Mutating a minibinder against bacterial flavodoxin

The target was bacterial flavodoxin: MKTIIIYGTTTGNTEDVAKLIGQEIEDSEVVDVSSFEFDTITDYDLILLGSATFGFGELQDEWEEKADALDLYDISKKRVGIFGTGDQVSYPDSFAGSLSHLYNKVVESEAKIVGKTSTEGYDFEESESVVDGKFVGLVIDEDNQAQLTNKRVSDWVKQIKEEIA

The starting binder was: SELIERHDELMDELRANRDDKDIIVELGEVSVEIAKEYGVPLGDEVDDFLDDLREEKSARKAFRLVLRFAVKYLVEQGVENLLPVVKMFE

Computed backbone of the complex, before any changes:
């Protein structure tokens, strides 16, 4: 399954997560959203979209500039996974909210979302990225739970492979 | 420094009241002063940034202007080790 991993990062945390995900997927490419050629997006079967959280639950700045490009190409037959980073201690009322903006774009495109995850093991008050009691994708907290990142990524990739099997 | 401490205080206040434009404007002003204190070369575009920030009516858009300034003049110029600035992201 040909996979593209498109990340937006400011301080490098989300790039690091994207690279870890890419190491777990044999036929994958990892690309910064600022450099991604969106007209090639239909060449991929699995699309993984990742953003740092900017301010109070907002998309990382390069994603904010590029996200509307997702509307230009028909990905309705594709599988899409969403991942992102947040700080549940400093932003407990908008934790990892960037994922919600990518989620809304994917829902509008009618693509199939894969890799929704449990909120168990996190300690936050509110997140727009929780829909029907689950995160819409993989949420990583490098600031407060860095020791869990490798396992969270590995479990997520395994879950996605099972969901698309 | 006193500017870094003030930046911390403003971020704490903003987390408690994210729609307060006065806090956001002061955060932008303090961010400019931090850049100056650390010798970051600033052009005439700083005046345009401050004017845009003061004129913006949306707190969300105003805060994004401050975040963009911080990326360009604090993070990319090597001032990112300042904890309050880093905590505006992720």
């Amino acid at each position: 399954m040909k996979t593209i991993i498109i990340y937006g990062t400011t301080t490098g945390n989300t790039e690091d997560v994207a690279k870890l995900i890419g190491q777990e997927i044999e036929d994958s490419e990892v690309v910064d959203v600022s450099s991604f050629e969106f007209d090639t997006i239909t060449d991929y079967d699995l699309i993984l979209l990742g953003s740092a959280t900017f301010g109070f639950g907002e998309l990382q700045d390069e994603w904010e500039e590029k996200a509307d490009a997702l509307d230009l190409y028909d990905i309705s037959k594709k599988r899409v996974g969403i991942f992102g980073t947040g700080d549940q201690v400093s932003y407990p009322d908008s934790f990892a909210g960037s994922l919600s903006h990518l989620y809304n774009k994917v829902v509008e495109s009618e693509a199939k979302i894969v890799g929704k995850t449990s909120t168990e093991g996190y300690d936050f008050e509110e997140s727009e990225s929780v829909v029907d009691g689950k995160f819409v994708g993989l949420v990583i907290d490098e600031d407060n739970q860095a020791q869990l990142t490798n396992k969270r990524v590995s479990d997520w990739v395994k879950q996605i492979k099972e969901e698309i099997a | 420094s006193e500017l870094i401490e003030r930046h911390d205080e403003l971020m704490d206040e903003l987390r408690a009241n994210r729609d307060d434009k006065d806090i956001i404007v002061e955060l932008g002003e303090v961010s400019v002063e931090i850049a100056k204190e650390y010798g970051v070369p600033l052009g005439d575009e700083v005046d345009d940034f401050l004017d845009d920030l003061r004129e913006e009516k949306s707190a969300r858009k105003a805060f994004r202007l401050v975040l963009r300034f911080a990326v360009k003049y604090l993070v990319e110029q090597g001032v990112e080790n300042l904890l309050p600035v880093v905590k505006m992201f992720e």

Every structure and binding outcome described here was computed, not measured.

The first step was L14Y/L67Y. Binder L14, in helix 1, had rested against target F56, and L67, in helix 4, against target F54. This variant was predicted to bind far less tightly than the parent sequence, which was kept. It could not be placed reliably on the target, perhaps because tyrosine was too bulky or polar beside one or both target rings.

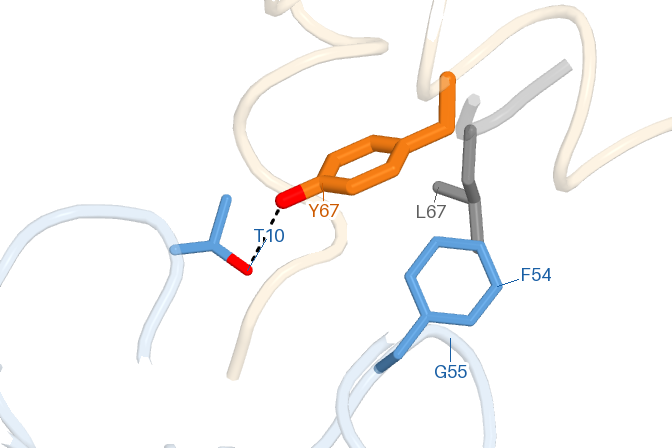
L67Y near target T10, F54 and G55, with the old side chain gray, the new one orange and the target blue. In every panel, a dashed line is a polar contact in that particular model; a bond that most other predictions lack is treated as absent in the text.

Next came R18L/R64N. Binder R18, in a loop, had touched target F56, while R64, in helix 4, had hydrogen-bonded to the backbone of target L59, formed a salt bridge with D61 and leaned on E64. The modelled mutant fell far short of the parent sequence and was dropped. No dependable complex emerged. Removing positive charge probably cost attraction to this acidic target.

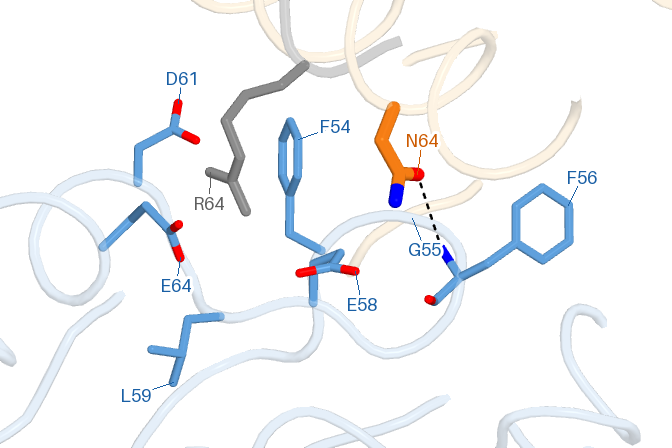
R64N near target E58, L59, D61 and E64.

R15G/R64E changed the same arginine facing target D61, along with binder R15 in helix 1, which had lain against target F56 and bonded to the backbone of S90. Binding was expected to fall sharply, and the pair was discarded. The binder's placement became uncertain. Glutamate would plausibly repel target D61 and E64, and glycine could loosen helix 1.

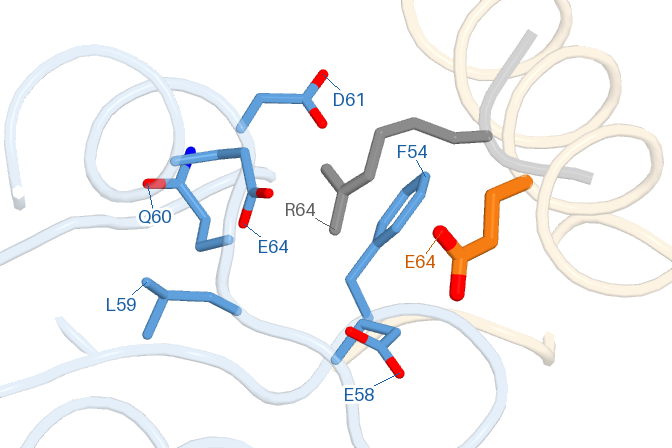
R64E near target L59, Q60, D61 and E64.

F63M/E90N replaced binder F63, which had covered target G55 and F56 from helix 4, and the terminal E90, which had bonded to target T11, N13 and the T53 backbone. The predicted interface was about as good as that of the parent sequence, which stayed. M63 had no lasting contact, but N90 kept the T53 bond and reached target T85, G86 and D87, and binder M11 met target F56 and Y91. Gains and losses may have cancelled.

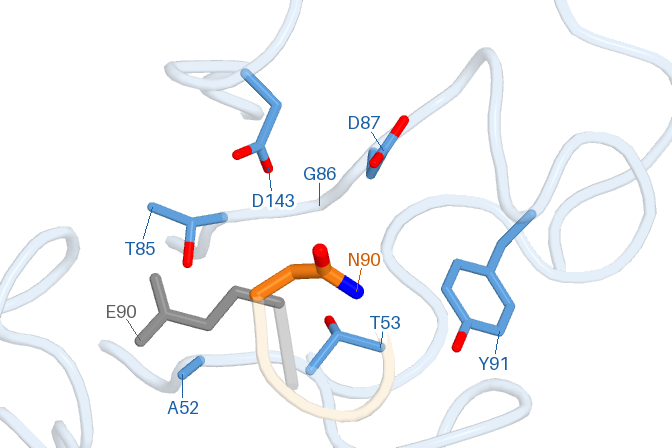
E90N among target T53, T85, G86 and D87.

L14I/L67F returned to the binder leucines that sat against target F56 and F54. The variant was computed to bind much more weakly than the parent sequence and was set aside. It had no trustworthy binding geometry. Since both replacements were hydrophobic, shape probably mattered at one or both sites.

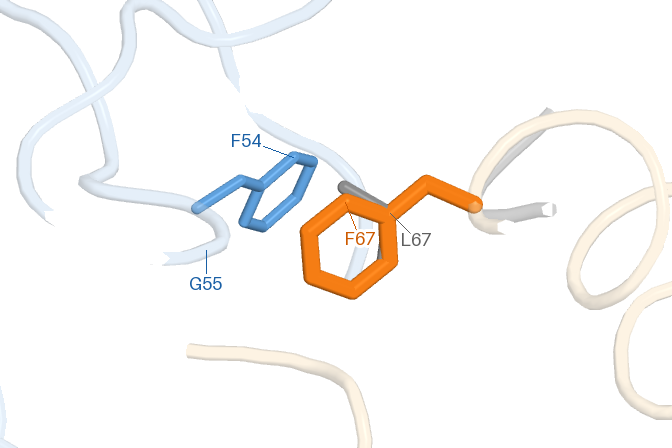
L67F beside target F54 and G55.

L14I/R18K/F63V/R64Y altered three binder residues surrounding target F56, plus the arginine paired with target D61. In the prediction it badly underperformed the parent sequence and was not kept. No clear docking arrangement was found, possibly because both the fit around the ring and the charge pairing were disturbed.

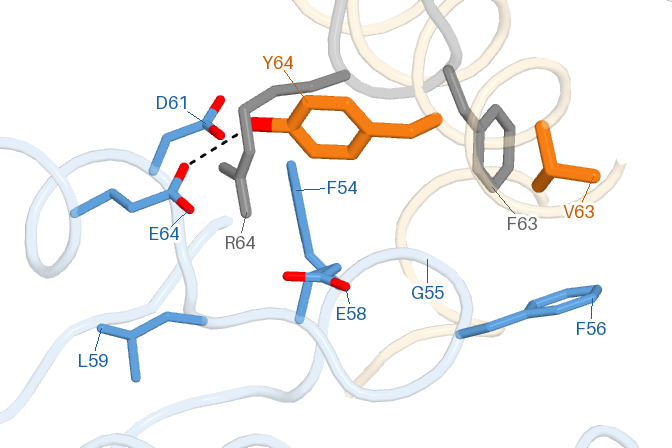
R64Y and F63V near target G55, F56, D61 and E64.

The next step was D8L/E90Q. Binder D8, in helix 1, had no persistent target contact, while E90 had engaged target T11, N13, A52 and T53. Binding was expected to rise, and this became the parent sequence. L8 stayed off the interface. Q90 retained the backbone bond to target T53, bonded to G55 and T85, and nestled against G86, D87 and Y91. A neutral amide can donate hydrogen bonds and sit beside an aspartate, which may explain the gain, although L8 could also have helped its helix.

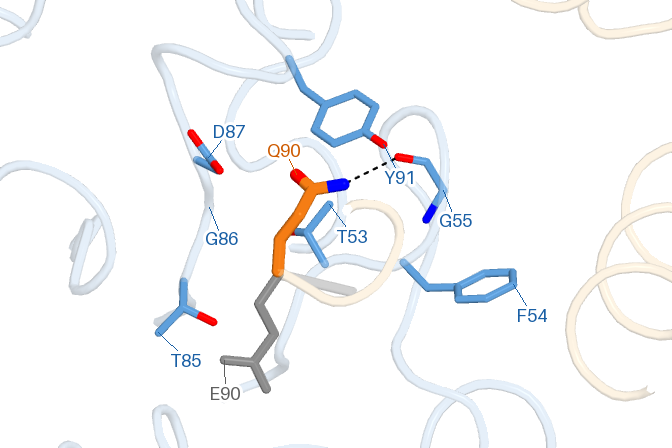
E90Q among target T53, G55, T85, G86, D87 and Y91.

V71A/L82D followed. In the new parent sequence, neither binder V71 in helix 4 nor the loop residue L82 touched the target consistently. The computed interface was better, and both mutations were carried forward. A71 only grazed target T10, while binder M11, F63 and R68 gained packing against target F56, G55 and D61, respectively, and some other packing was lost. A smaller side chain may have let the binder settle differently, but the contacts gave no clear explanation.

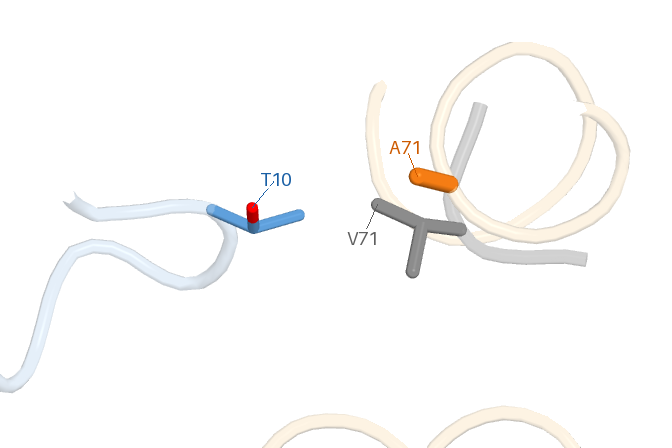
V71A near target T10, with the old binder laid onto the new pose.

R64H/A71Y enlarged that alanine beside target T10 and replaced the arginine now bridging target D61 and E64. The variant was predicted to bind far less tightly than the parent sequence and was rejected. H64 merely touched target E64, without the salt bridges or the L59 bond. Y71 lay against target T10, which binder V75 no longer reached. Lost charge pairing and crowding were both plausible causes.

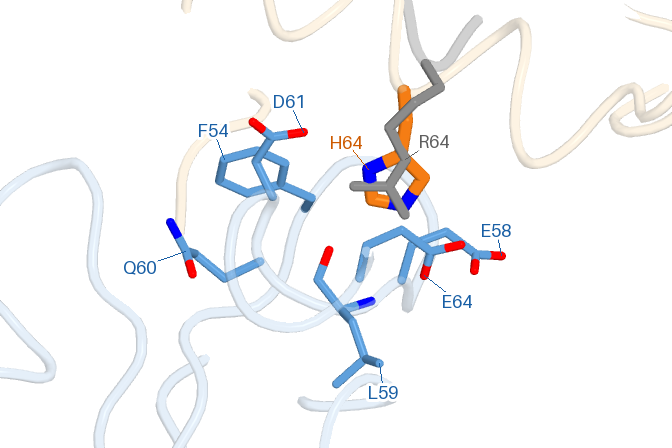
R64H near target L59, D61 and E64.

D12N/E13K/A71V/Q90E changed two noncontacting residues in binder helix 1, the alanine near target T10, and the glutamine lodged among target T53, G86, D87 and Y91. The modelled binder underperformed the parent sequence, so none of these was kept. V71 pressed on target T10, and E90 shifted to bond with target T9, T10, T11 and T14. Binder M11, F63 and V75 lost packing. The new hydrogen bonds apparently did not repay what was given up.

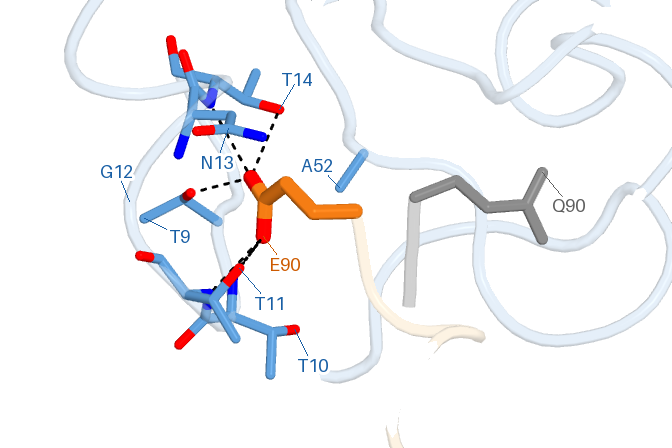
Q90E beside target T9, T10, T11, N13 and T14.

L14Q/M88V replaced the leucine against target F56 and binder M88 in helix 5, whose backbone had bonded to that of target G55. Binding was expected to drop steeply, and the parent sequence stood. Both new residues preserved those contacts, but binder M11 lost target F56 and binder F63 lost target G55. A polar glutamine may have disrupted the hydrophobic cluster, or the branched valine may have strained helix 5.

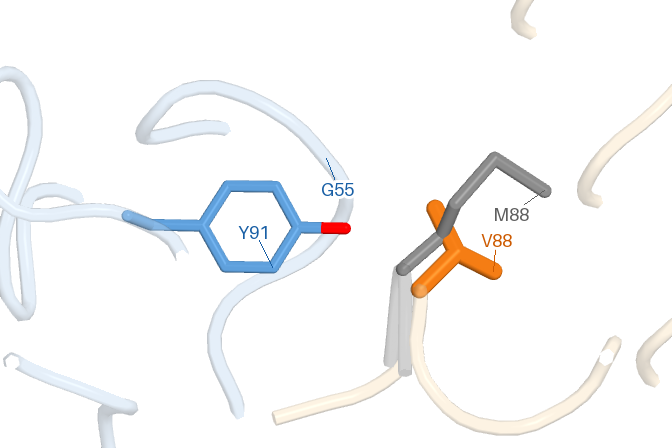
M88V near target G55 and Y91.

I4A/D12N involved two residues of binder helix 1 with no regular target partner. The predicted interface improved on that of the parent sequence, and the pair was adopted. Neither new residue held a contact either, but binder R15 gained a salt bridge with target D93, while binder V75 left target T10. The effect was presumably indirect, perhaps because removing a nearby negative charge freed R15.

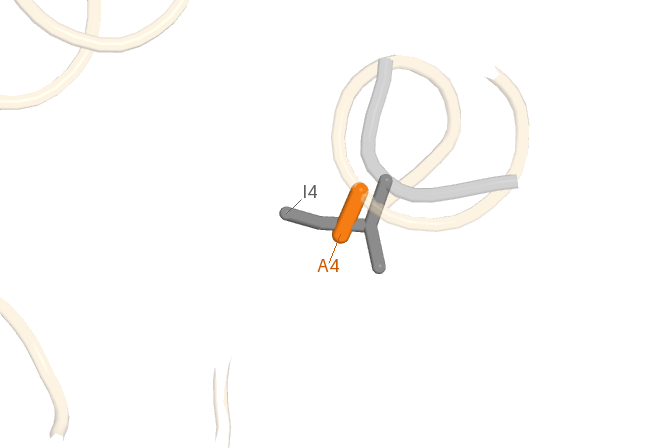
I4A, with no target residue close enough to be drawn.

M11P/L14F/R64M/M88S came next. Binder M11 had touched target F56 and Y91, L14 had touched F56, R64 had paired with D61 and E64, and M88 had bonded to G55. The variant was computed to bind far more weakly than the parent sequence and was abandoned. Its position on the target was unresolved. Proline probably distorted helix 1, though any of the four mutations could have contributed.

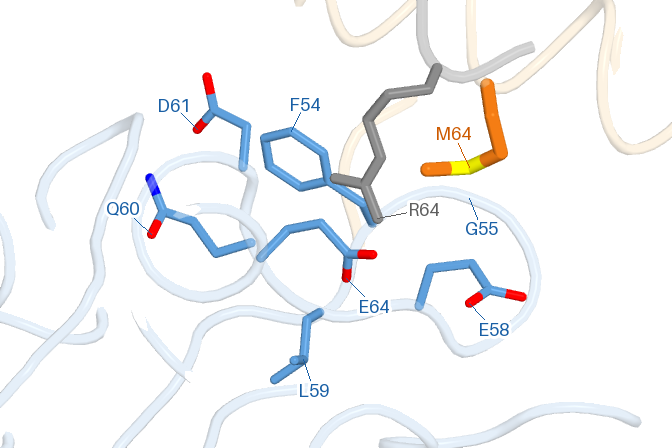
R64M near target L59, Q60, D61 and E64.

In L74I/E76N/E80P/F89L, only binder F89 in the terminal loop had held a steady contact, with target F54. L74 lay in helix 4, and E76 and E80 in a loop. The mutant was predicted to outbind the parent sequence and replaced it. L89 still met target F54, and N76 brushed target T10. Binder A71 and V75 gained packing on target F54 and T10, and binder K87 paired with target D143, although the salt bridges from binder R60 to target E64 and binder R64 to target D61 disappeared. Shedding two glutamates may have suited the acidic target, but no mutation was tested alone.

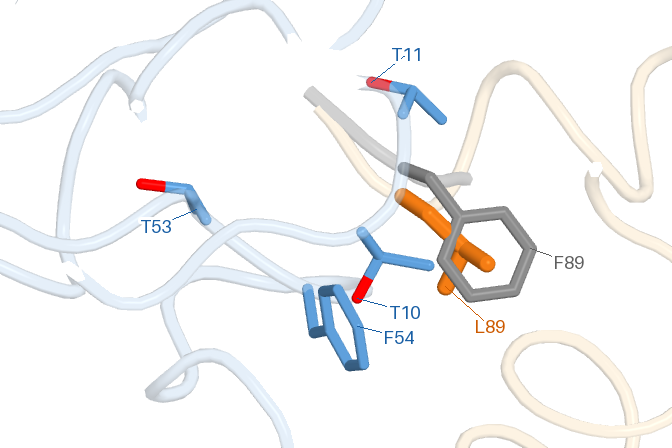
F89L near target T10, T11, T53 and F54.

F63D/Q90H replaced the binder ring over target G55 and F56 and the glutamine bonded to target T53, G55 and T85. Binding was expected to fall, and the parent sequence was retained. H90 made much the same contacts as glutamine and added a bond to the target D87 backbone, whereas D63 lost hold of the target. Trading a hydrophobic ring for a negative charge therefore seemed the likelier cause.

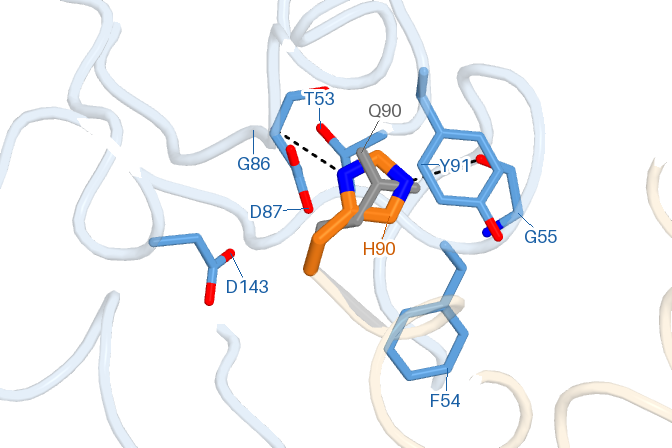
Q90H among target T53, G55, D87 and Y91.

R60T/R68L/M88Q/L89F changed two arginines of binder helix 4, which had formed salt bridges with target E58 and E65, and two residues that had met target G55 and F54. The computed interface was far worse than that of the parent sequence, and the set was dropped. Q88 and F89 kept their contacts and L68 still touched target D61, but T60 had no stable partner. The missing salt bridges were a likely reason.

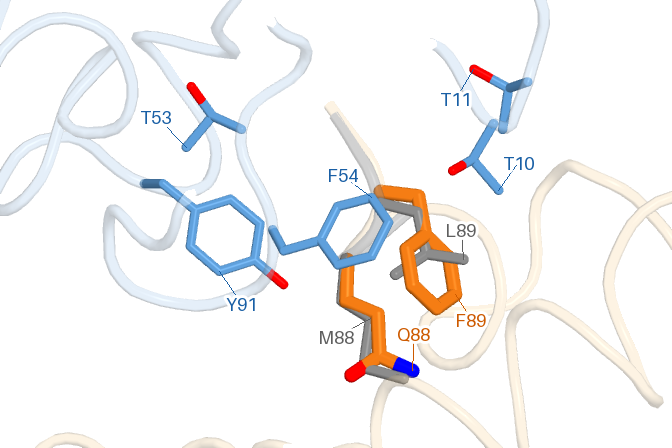
M88Q and L89F near target T10, T53, F54 and Y91.

R15Y/A71Q replaced binder R15, which had engaged target F56, S90 and D93, and A71, which had sat against target F54. The variant was predicted to bind much less tightly than the parent sequence and was not adopted. Y15 still touched target F56 but offered D93 a hydrogen bond in place of a salt bridge, and Q71 bonded to target T10, Q60 and E62. These bonds apparently could not offset the lost charge or the added bulk.

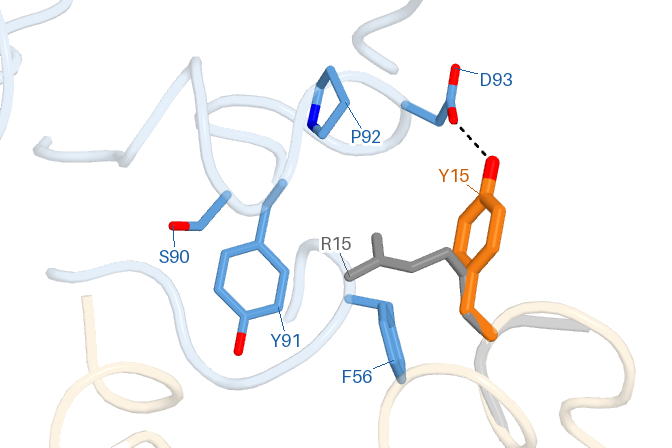
R15Y near target F56, S90, Y91 and D93.

The best design overall carried I4A/D8L/D12N/V71A/L74I/E76N/E80P/L82D/F89L/E90Q. It had a confidently modelled interface and was predicted to bind far better than the starting binder.

Its sequence was: SELAERHLELMNELRANRDDKDIIVELGEVSVEIAKEYGVPLGDEVDDFLDDLREEKSARKAFRLVLRFAAKYIVNQGVPNDLPVVKMLQ

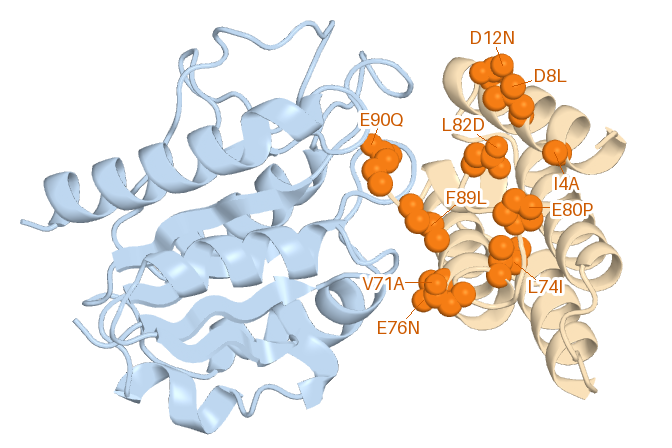
The whole final complex, with the target pale blue, the binder pale orange and side chains that differ from the start as orange spheres.

The predictions favored a closely fitted hydrophobic surface around two target rings: binder M11, L14 and F63 around target F56, and binder L67, A71 and L89 against target F54. Every variant that changed L14, L67 or the backbone-bonding M88 fared far worse, while loss of F63 was tolerated only as methionine alongside E90N. At position 71, the predictions preferred designs with alanine over those with larger residues.

Around that core, they favored binder arginines at 15, 18, 60, 64 and 68 and lysine at 87, facing target D93, E58, D61, E64, E65 and D143. At position 90 they favored a neutral glutamine able to bond to the backbone of target T53 and G55. Mutations always came in groups, so these preferences remain inferences. They argue against removing interface arginines, placing acids at 63, 64 or 90, and trading snug packing or salt bridges for extra hydrogen bonds.